# Editing an antibody Fv against a DUF488 domain-containing protein

An arginine that follows two consecutive prolines in a loop is the landmark of this site on the target, a DUF488 domain-containing protein. The binder is an antibody Fv that reaches it with both chains.

Target sequence: MGVRVVQLGSPRAAGEGTRIGTVRRPPRGVPKERFAADGWYDVWYPNLAPSAETMKQGQGAETEAAWNAFVRKYRGEMKVPENDRTLDVLAALSHHADFSVGCYCDNEARCHRSVLRALLAEKGAVIAPAP

Starting design: VH: QVQLVQSGAEVKKPGASVKVSCKASGYTSTSYINNWMRQAPGQGLEWMGWILAMNGKITYADKFQGRVTFTLDTSISTAYMELSRLRSDDTAVYYCARIEFQDDDTEYWGQGTLVTVSS VL: DVVMTQSPLSLPVTLGQPASISCRSSQSLLYDDDIYKVHWYLQKPGQSPQLLIYLASNRASGVPDRFSGSGSGTDFTLKISRVEAEDVGVYYCMQSLHDEDTFGQGTKLEIK

Predicted structure:
């Protein structure tokens, strides 16, 4: 059991469960009909993605200070009641089910899914290891 | 910022093949689609297909199926398009374009490669 | 294949006036939750195409706010609130939802 933090479009791990796309948009240019074959996500949930402005700030961050500013802004967006409660629900469910959350970026350390991992852990989630 | 630089113009005879390269500078990633388009003189844009960098999955436009091959060398951030059995109506400017999934409003286009097919 | 039909194909406009370009698809371009996978490009004379509008209504980075996109289902519109000399070129709509990506025929915008 547990929540995995994955790169969308990557091969599925054994026992990964439902893959939740926590991204603002579907992969542009990938036809809807090919999603199952390509392993993108099973459920789209953009509410846990950074806003457009915050995403651009994170993508443009070339210093540790700029990255930390992005992290603070994204964490602030995740404090609104809808998102905060969703994270509580996901953390609780991680004790009883297998699922994953993710985004597109290659490097987790510079992607909002690293912050999602931290937020879920802070809420007491069971974090499954990467495959 | 990513820049896409394509290989130079080529002149080919009917029946030959051409291989166009498209090198991305700076940022390296596997989370993108590389599209190929062409534009015949005085004509509109025509999609040729795409290759998904993460897994190498390819879709070729039906018109080019059997004549076109896409490859990627992610170690040097370079995409290739090879078109075989060239005909005079393959004379066009060939473009590569990259859509990076992390930033969906960011799309990079190469400068174009003129391929002229003449006897 | 999804057919993308642009109207008009030639658009002479007086400098400073608004312009509007229509794009109609042969099939719905709805992906999910009001996301439409239709995009607008401008190809200025002698240049590569550049993205203007993605997913029907979102301006790409660096695109002036005089450009706007709208529409739903099969009918989409690009508007320029006040045409400037630098807006001259050929405008294309393109869909990336179904099968093969397909472009419209292009609309050549000229200053009259």
């Amino acid at each position: 059991m547990g929540v995995r933090v994955v790169q969308l479009g990557s091969p599925r791990a054994a026992g990964e469960g439902t893959r939740i796309g926590t991204v603002r948009r579907p992969p542009r240019g990938v036809p809807k009909e090919r999603f199952a074959a390509d392993g993108w996500y099973d459920v789209w949930y953009p509410n846990l993605a950074p806003s457009a402005e915050t995403m651009k700030q994170g993508q443009g961050a070339e210093t540790e200070a700029a990255w930390n500013a992005f992290v603070r802004k994204y964490r602030g967006e995740m404090k609104v009641p809808e998102n905060d409660r969703t994270l509580d629900v996901l953390a609780a469910l991680s004790h009883h089910a297998d699922f994953s959350v993710g985004c597109y970026c290659d490097n987790e350390a510079r992607c909002h899914r690293s912050v999602l991992r931290a937020l879920l852990a802070e809420k007491g989630a069971v974090i499954a290891p990467a495959p | 910022q990513v820049q896409l630089v394509q290989s130079g113009a080529e002149v080919k005879k009917p029946g030959a093949s051409v291989k166009v390269s498209c090198k991305a500078s700076g940022y390296t990633s596997t989370s993108y689609i590389n599209n190929w388009m062409r534009q015949a003189p005085g004509q509109g844009l025509e999609w040729m297909g795409w290759i998904l960098a993460m897994n190498g999955k390819i879709t070729y436009a039906d018109k080019f199926q059997g004549r076109v091959t896409f490859t990627l060398d992610t170690s040097i951030s370079t995409a290739y398009m090879e078109l075989s059995r060239l005909r005079s109506d393959d004379t066009a400017v060939y473009y590569c374009a990259r859509i990076e999934f992390q930033d969906d409003d960011t799309e990079y286009w190469g400068q174009g490669t003129l391929v002229t097919v003449s006897s | 294949d999804v057919v993308m039909t642009q109207s008009p194909l030639s658009l002479p406009v007086t400098l400073g006036q608004p312009a509007s370009i229509s794009c109609r698809s042969s099939q719905s371009l709805l992906y999910d939750d009001d996301i439409y996978k239709v995009h607008w490009y401008l190809q200025k004379p002698g240049q590569s195409p550049q993205l203007l509008i993605y997913l029907a209504s979102n301006r790409a980075s660096g695109v002036p706010d005089r450009f706007s996109g709208s529409g739903s289902g099969t009918d989409f519109t690009l508007k320029i609130s006040r045409v400037e000399a630098e807006d001259v070129g050929v405008y294309y709509c393109m869909q990336s939802l179904h099968d093969e990506d397909t472009f419209g025929q292009g609309t050549k915008l000229e200053i009259k």

All structures here are models, and all effects on binding are computed from them rather than measured. Binder residues carry H: or L: for the heavy or light chain, and target residues have no prefix. Numbering is sequential along each chain.

At the start, Arg28 forms a salt bridge with H:Glu107 and lies against H:Ile99, L:His39 and L:Tyr54. H:Phe101 covers Pro27, Val30, Trp40 and Tyr104, while CDR-L1 meets Pro26 and Trp44. Each design is made from, and compared with, the best one so far, called the reference.

## 1. H:Glu107His and L:Leu97Trp

This pair underperforms the starting design in silico and is dropped. H:Glu107 loses its salt bridge to Arg28, and L:Leu97 its packing and backbone hydrogen bond with Lys32. Neither replacement finds a lasting partner, and the pose shifts. Either edit could be responsible.

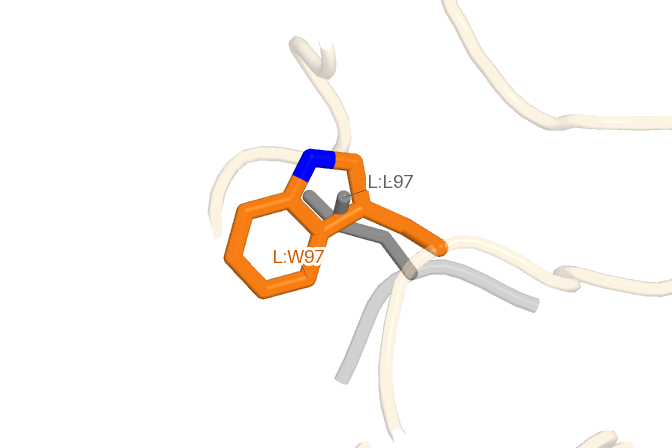
L:Leu97Trp, with the old binder overlaid on the new pose, shows the old side chain in gray and the new in orange; target residues, blue in close-ups, are too distant to appear. Dashes in these pictures mark polar contacts in a single prediction; the description keeps to bonds found in a majority of the models.

## 2. H:Ser31Trp and H:Met54Leu

Computed binding goes down. In CDR-H1, serine's hydrogen bond to the Tyr104 backbone gives way to a tryptophan that bonds to the Leu8 backbone and spreads across Gln7 to Ser10, Trp40 and Tyr104. H:Leu54 touches Gly9 as methionine does. Contacts with Val30 and Gln59 disappear elsewhere, so accommodating the large ring may cost more than its packing returns.

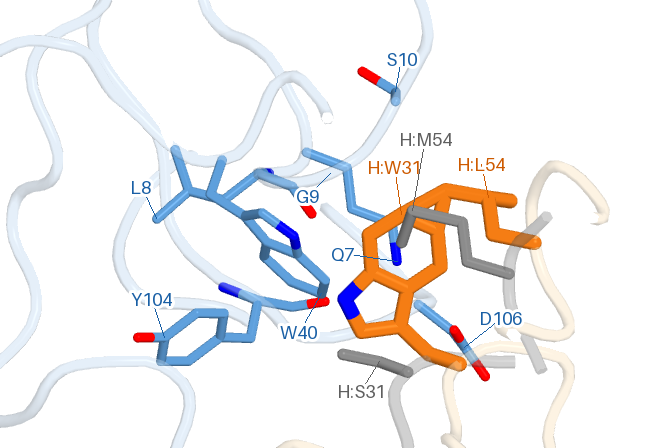
H:Ser31Trp and H:Met54Leu appear with Gln7 to Ser10, Trp40, Tyr104 and Asp106.

## 3. L:Leu97Asp

The edit is predicted to be neutral and is not kept. This CDR-L3 position retains its backbone hydrogen bond with Lys32 and exchanges packing for a salt bridge. L:Tyr31 meanwhile loses its hold on the same lysine, which may cancel any benefit of pairing the charges.

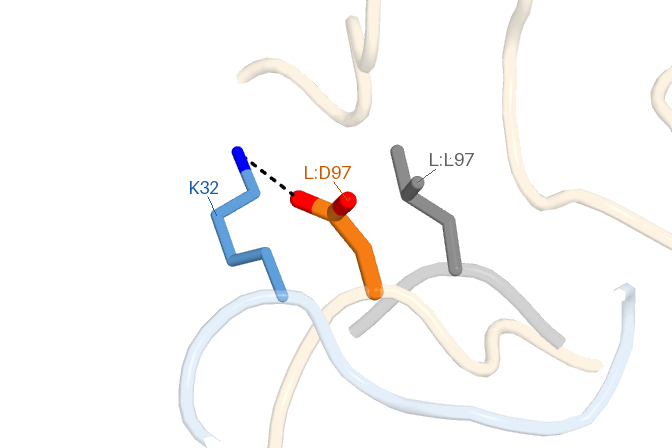
L:Leu97Asp is shown beside Lys32.

## 4. L:Tyr31Glu

This design ranks level with the reference, which stays in place. Glutamate preserves the CDR-L1 tyrosine's packing against Pro26, Lys32 and Phe35, but not its hydrogen bond to Tyr41. A new salt bridge from neighboring L:Asp32 to Lys32 may compensate.

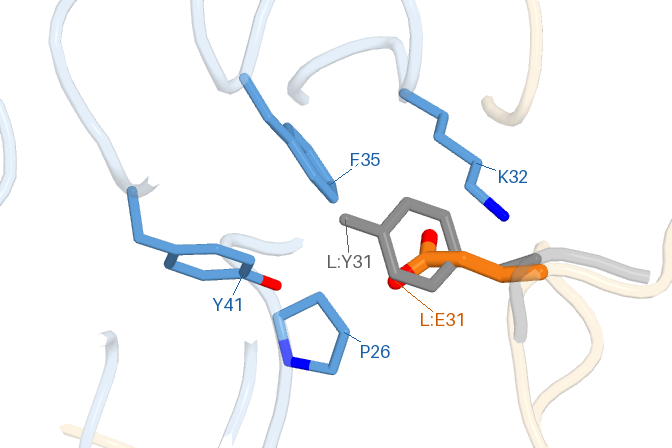
L:Tyr31Glu is drawn with Pro26, Lys32, Phe35 and Tyr41.

## 5. H:Thr30Ser and L:Ser96Met

The result is a poorer predicted binder. H:Ser30 keeps threonine's hydrogen bonds to Asp106. L:Ser96 only grazes the loop from Arg28 to Pro31, whereas methionine presses against Arg28, and both H:Ile33 and H:Phe101 lose Val30. Crowding of the loop is plausible, though neither edit is tested alone.

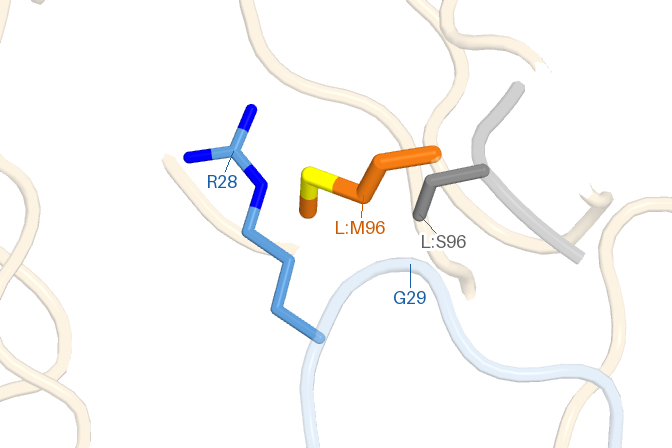
L:Ser96Met appears with Arg28 and Gly29.

## 6. H:Gln102Tyr and L:Tyr54Ala

Computed binding is essentially unchanged, and neither edit is retained. In CDR-H3, tyrosine keeps the backbone hydrogen bond to Gln59 and the Cys105 contact, adding packing against Gln59. The framework alanine still touches Arg28 but gives up Arg25. That arginine gains a salt bridge from H:Asp105, possibly offsetting the missing ring.

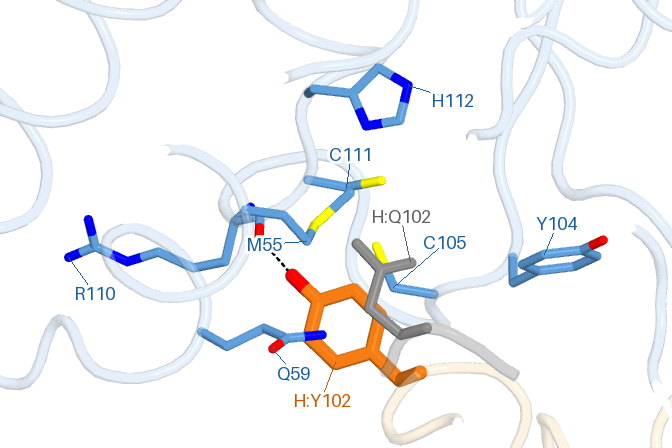
H:Gln102Tyr is shown among target residues including Met55, Gln59, Tyr104 and Cys105.

## 7. H:Leu52Arg and L:Tyr54Glu

Together these edits are predicted to be neutral, leaving the reference as it is. Where the CDR-H2 leucine rests on Trp40, arginine also makes a salt bridge with Asp38 and hydrogen bonds to the Gly9 and Asp38 backbones. L:Glu54 forms salt bridges with Arg25 and Arg28, which tyrosine packs against. The new ion pairs may only repay the cost of removing water from their charges.

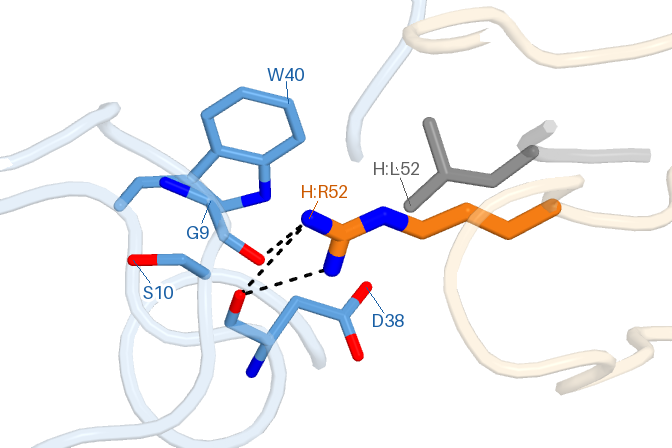
H:Leu52Arg is drawn with Gly9, Ser10, Asp38 and Trp40.

## 8. L:Lys37Met

This design ranks far higher and becomes the reference. The CDR-L1 lysine donates hydrogen bonds to the Pro27 and Val30 backbones, while methionine simply lies against Pro26. A likely explanation is that a positive charge is costly to enclose beside a loop carrying Arg25 and Arg28, even with hydrogen bonds to satisfy it. The heavy chain also adjusts: H:Phe101 exchanges Val30 for Arg28, and H:Asn55 bonds to the Asp38 backbone as H:Lys57 loses its salt bridge to that residue.

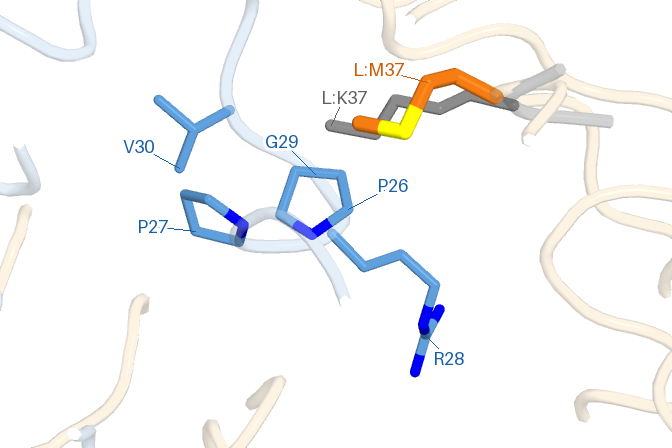
L:Lys37Met appears beside the target loop from Pro26 to Val30.

## 9. H:Asp105Trp

The edit is predicted to be deleterious. In the new reference, this CDR-H3 aspartate makes a salt bridge with Arg28. Tryptophan forfeits it while touching Pro26, Pro27, Arg28 and Tyr104. The wider contact does not pay, perhaps because so bulky a ring fits poorly against the loop.

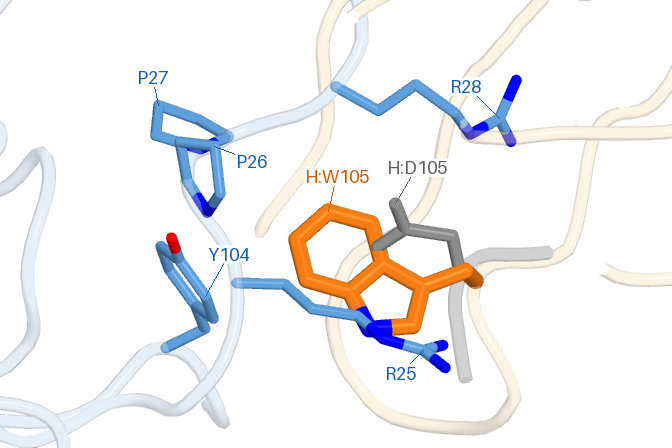
H:Asp105Trp is shown with Arg25 to Arg28 and Tyr104.

## 10. L:Met37Leu

Leucine performs about as well as methionine in silico, and methionine stays. The new side chain only brushes Pro26 and Arg28, so firm packing against Pro26 seems dispensable. This suggests that the gain in design 8 comes mostly from replacing lysine with an uncharged, hydrophobic residue.

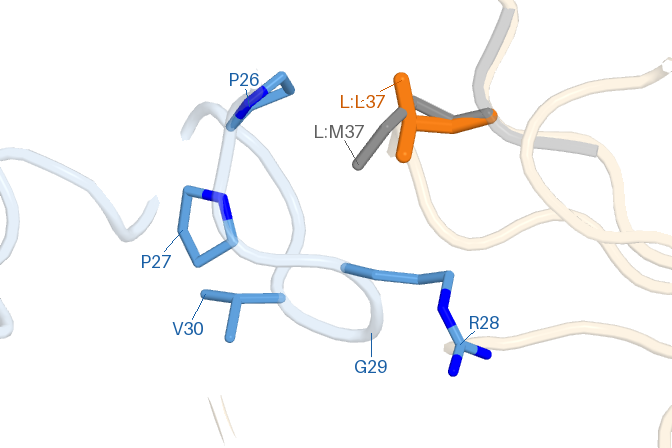
L:Met37Leu is drawn alongside Pro26 to Val30.

## 11. H:Asp105Gly and H:Glu107Thr

The ranking hardly moves, and the pair is set aside. Both acids give up salt bridges to Arg28. Glycine makes only glancing contact, but H:Thr107 and the backbone of H:Thr106 now form hydrogen bonds with the arginine. Neutral polar partners can apparently serve it, which also points to bulk as the problem in design 9.

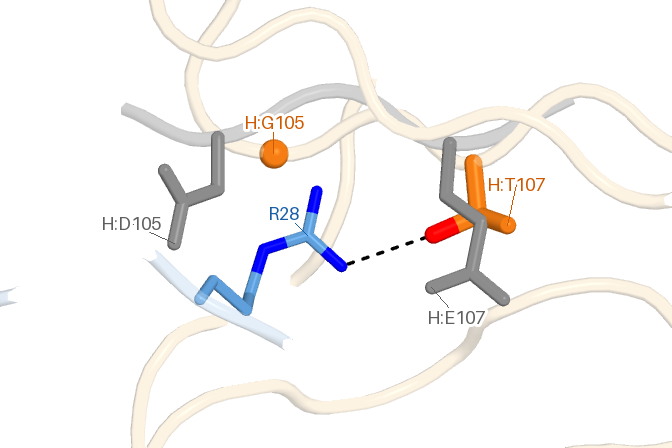
H:Asp105Gly and H:Glu107Thr appear with Arg28.

## 12. H:Ile33Tyr and L:Asp99Ser

This combination ranks lower than the reference. Isoleucine touches Gly29 and Val30, while tyrosine lies against Val30 and Trp40 and hydrogen-bonds to Asp38 and Trp40. Serine replaces a like-charge approach to Glu33 with a hydrogen bond. Both look helpful locally, but the hydrogen bonds from H:Thr30 to Asp106 and from L:His98 to Glu33 are lost, which may outweigh them.

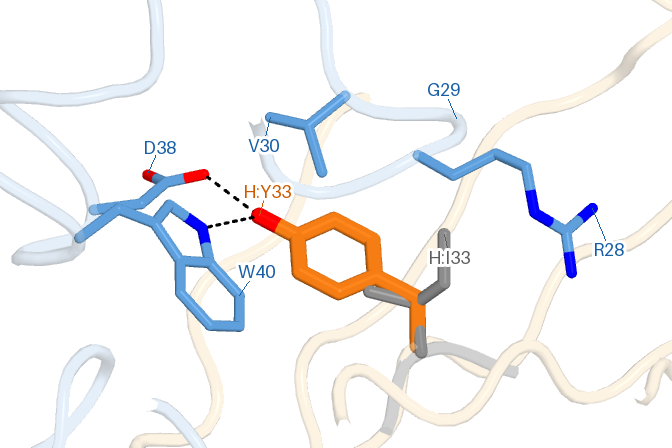
H:Ile33Tyr is shown with Arg28 to Val30, Asp38 and Trp40.

## 13. H:Ser31Asn and H:Asp103His

Computed binding goes up, and both edits join the reference. Asparagine keeps serine's hydrogen bond to the Tyr104 backbone, adds one to the Leu8 backbone and touches Trp40. Its short amide seems suited to linking these two target segments. H:His103 rests against Gln59, where aspartate contacts Met55, and adjacent H:Gln102 gains hydrogen bonds with Gln59 and Asp106. The credit cannot be divided between the edits.

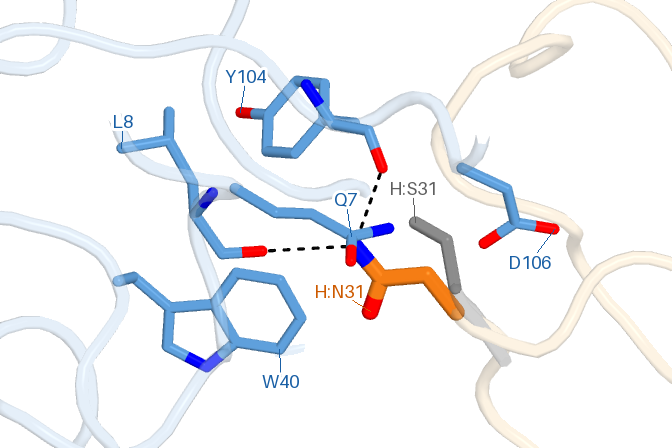
H:Ser31Asn is drawn with Gln7, Leu8, Trp40, Tyr104 and Asp106.

## 14. H:Met54Leu and L:Ile35Val

The design is a comparable predicted binder and is not adopted. Leucine covers Gln7, Gly9 and Ser10 just as methionine does, and valine retains isoleucine's contacts with Pro26 and Trp44. Both positions appear to accept a similar hydrophobic residue, making tryptophan the likelier liability in design 2.

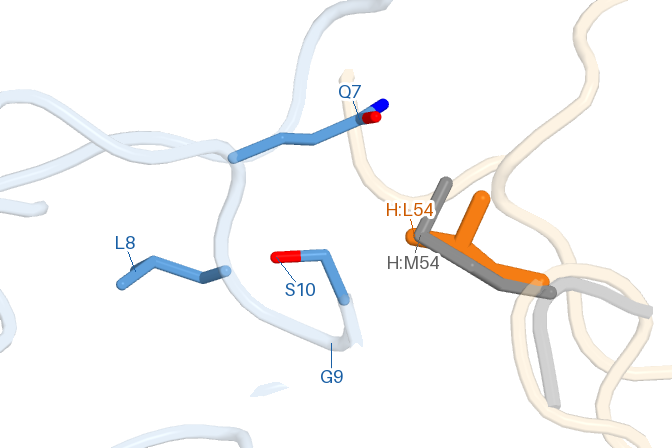
H:Met54Leu appears next to Gln7 through Ser10.

## 15. H:Gln102Tyr

On its own, this edit underperforms in silico. Tyrosine still engages Gln59 and Cys105 but loses glutamine's hydrogen bond to the Asp106 backbone. The reference for design 6 lacks that bond, which could explain why tyrosine is tolerated there, although the accompanying edit clouds the comparison.

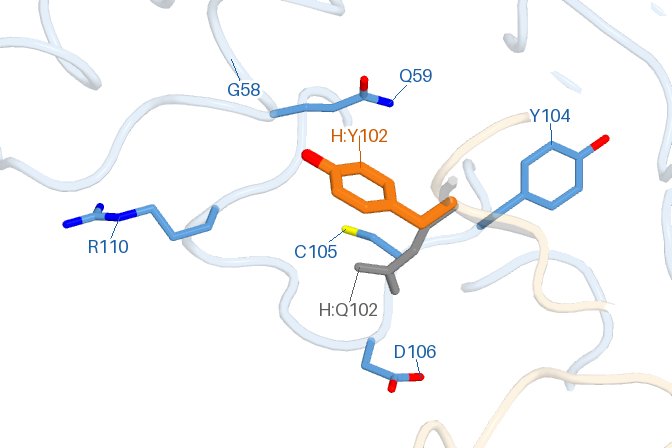
H:Gln102Tyr is shown with target residues including Gln59, Tyr104, Cys105 and Asp106.

## 16. H:Thr106Glu

Predicted binding holds steady, and threonine remains. Both residues hydrogen-bond to Arg28 through their backbone. The added carboxylate finds no target partner, consistent with a position where the side chain matters little.

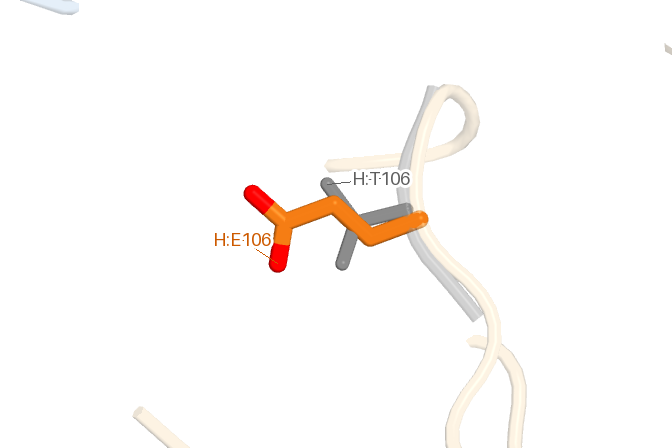
H:Thr106Glu is shown with no target residue near enough to draw.

## 17. H:Phe101Gln and L:Leu55Trp

This pair ranks alongside the reference and is not carried forward. Glutamine keeps phenylalanine's contacts with Pro27, Trp40 and Tyr104, loses Val30 and bonds to the Arg28 backbone. In CDR-L2, tryptophan extends leucine's contact with Arg25 to Arg28. Each edit may be neutral, or their effects may cancel.

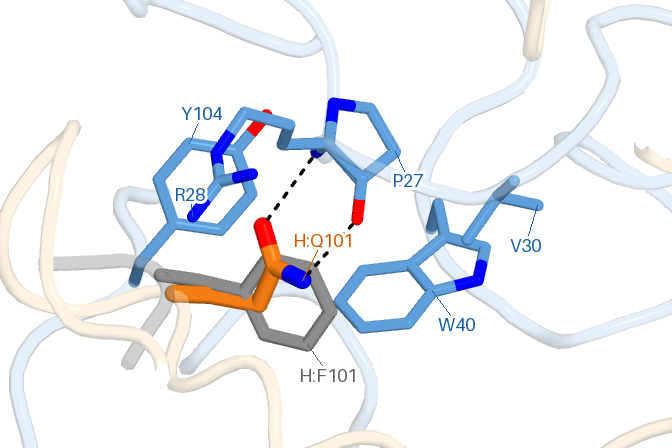
H:Phe101Gln is drawn with Pro27, Arg28, Val30, Trp40 and Tyr104.

## The resulting design

Design 13 is the best overall, carrying L:Lys37Met, H:Ser31Asn and H:Asp103His. It is a far better predicted binder than the start, and its interface is modelled with confidence.

Final sequence: VH: QVQLVQSGAEVKKPGASVKVSCKASGYTSTNYINNWMRQAPGQGLEWMGWILAMNGKITYADKFQGRVTFTLDTSISTAYMELSRLRSDDTAVYYCARIEFQHDDTEYWGQGTLVTVSS VL: DVVMTQSPLSLPVTLGQPASISCRSSQSLLYDDDIYMVHWYLQKPGQSPQLLIYLASNRASGVPDRFSGSGSGTDFTLKISRVEAEDVGVYYCMQSLHDEDTFGQGTKLEIK

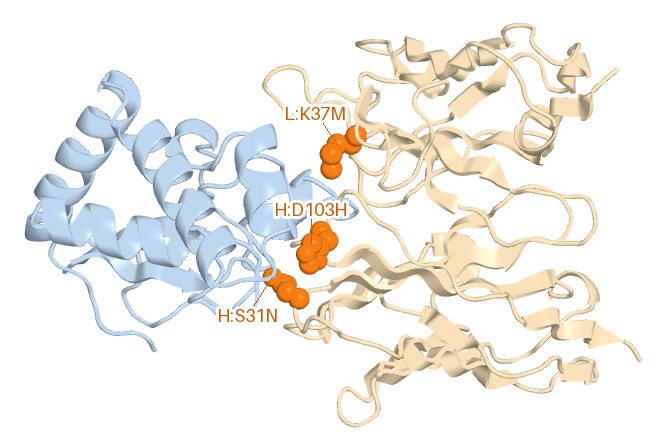
The whole complex shows the target in pale blue, the binder in pale orange and the side chains that differ from the start as orange spheres.

## What this target wants from a binder

The predictions favor an uncharged, hydrophobic side chain at L:37, either methionine or leucine, beside the loop from Pro26 to Val30. They also favor H:Asn31 and H:His103 as a pair, with glutamine at H:102 reaching the Asp106 backbone.

In the modelled interface, Arg28 takes packing from H:Ile99, L:His39 and L:Tyr54 and polar contacts from CDR-H3, which need not be salt bridges. Small hydroxyl-bearing residues at H:29 and H:30 hold Asp106. H:Phe101 covers Pro27, Trp40 and Tyr104, and L:Tyr31 and L:Ile35 cover Pro26 and Trp44, though replacements that preserve most of the packing rank similarly.

The predictions argue against lysine at L:37, tryptophan at H:105 and, in the final setting, tyrosine at H:102. Larger residues such as H:Trp31, H:Tyr33, L:Met96 and L:Trp97 are suspect too, but appear only in paired edits. Extra salt bridges bring no computed gain here, and a new contact is best judged together with what it displaces elsewhere.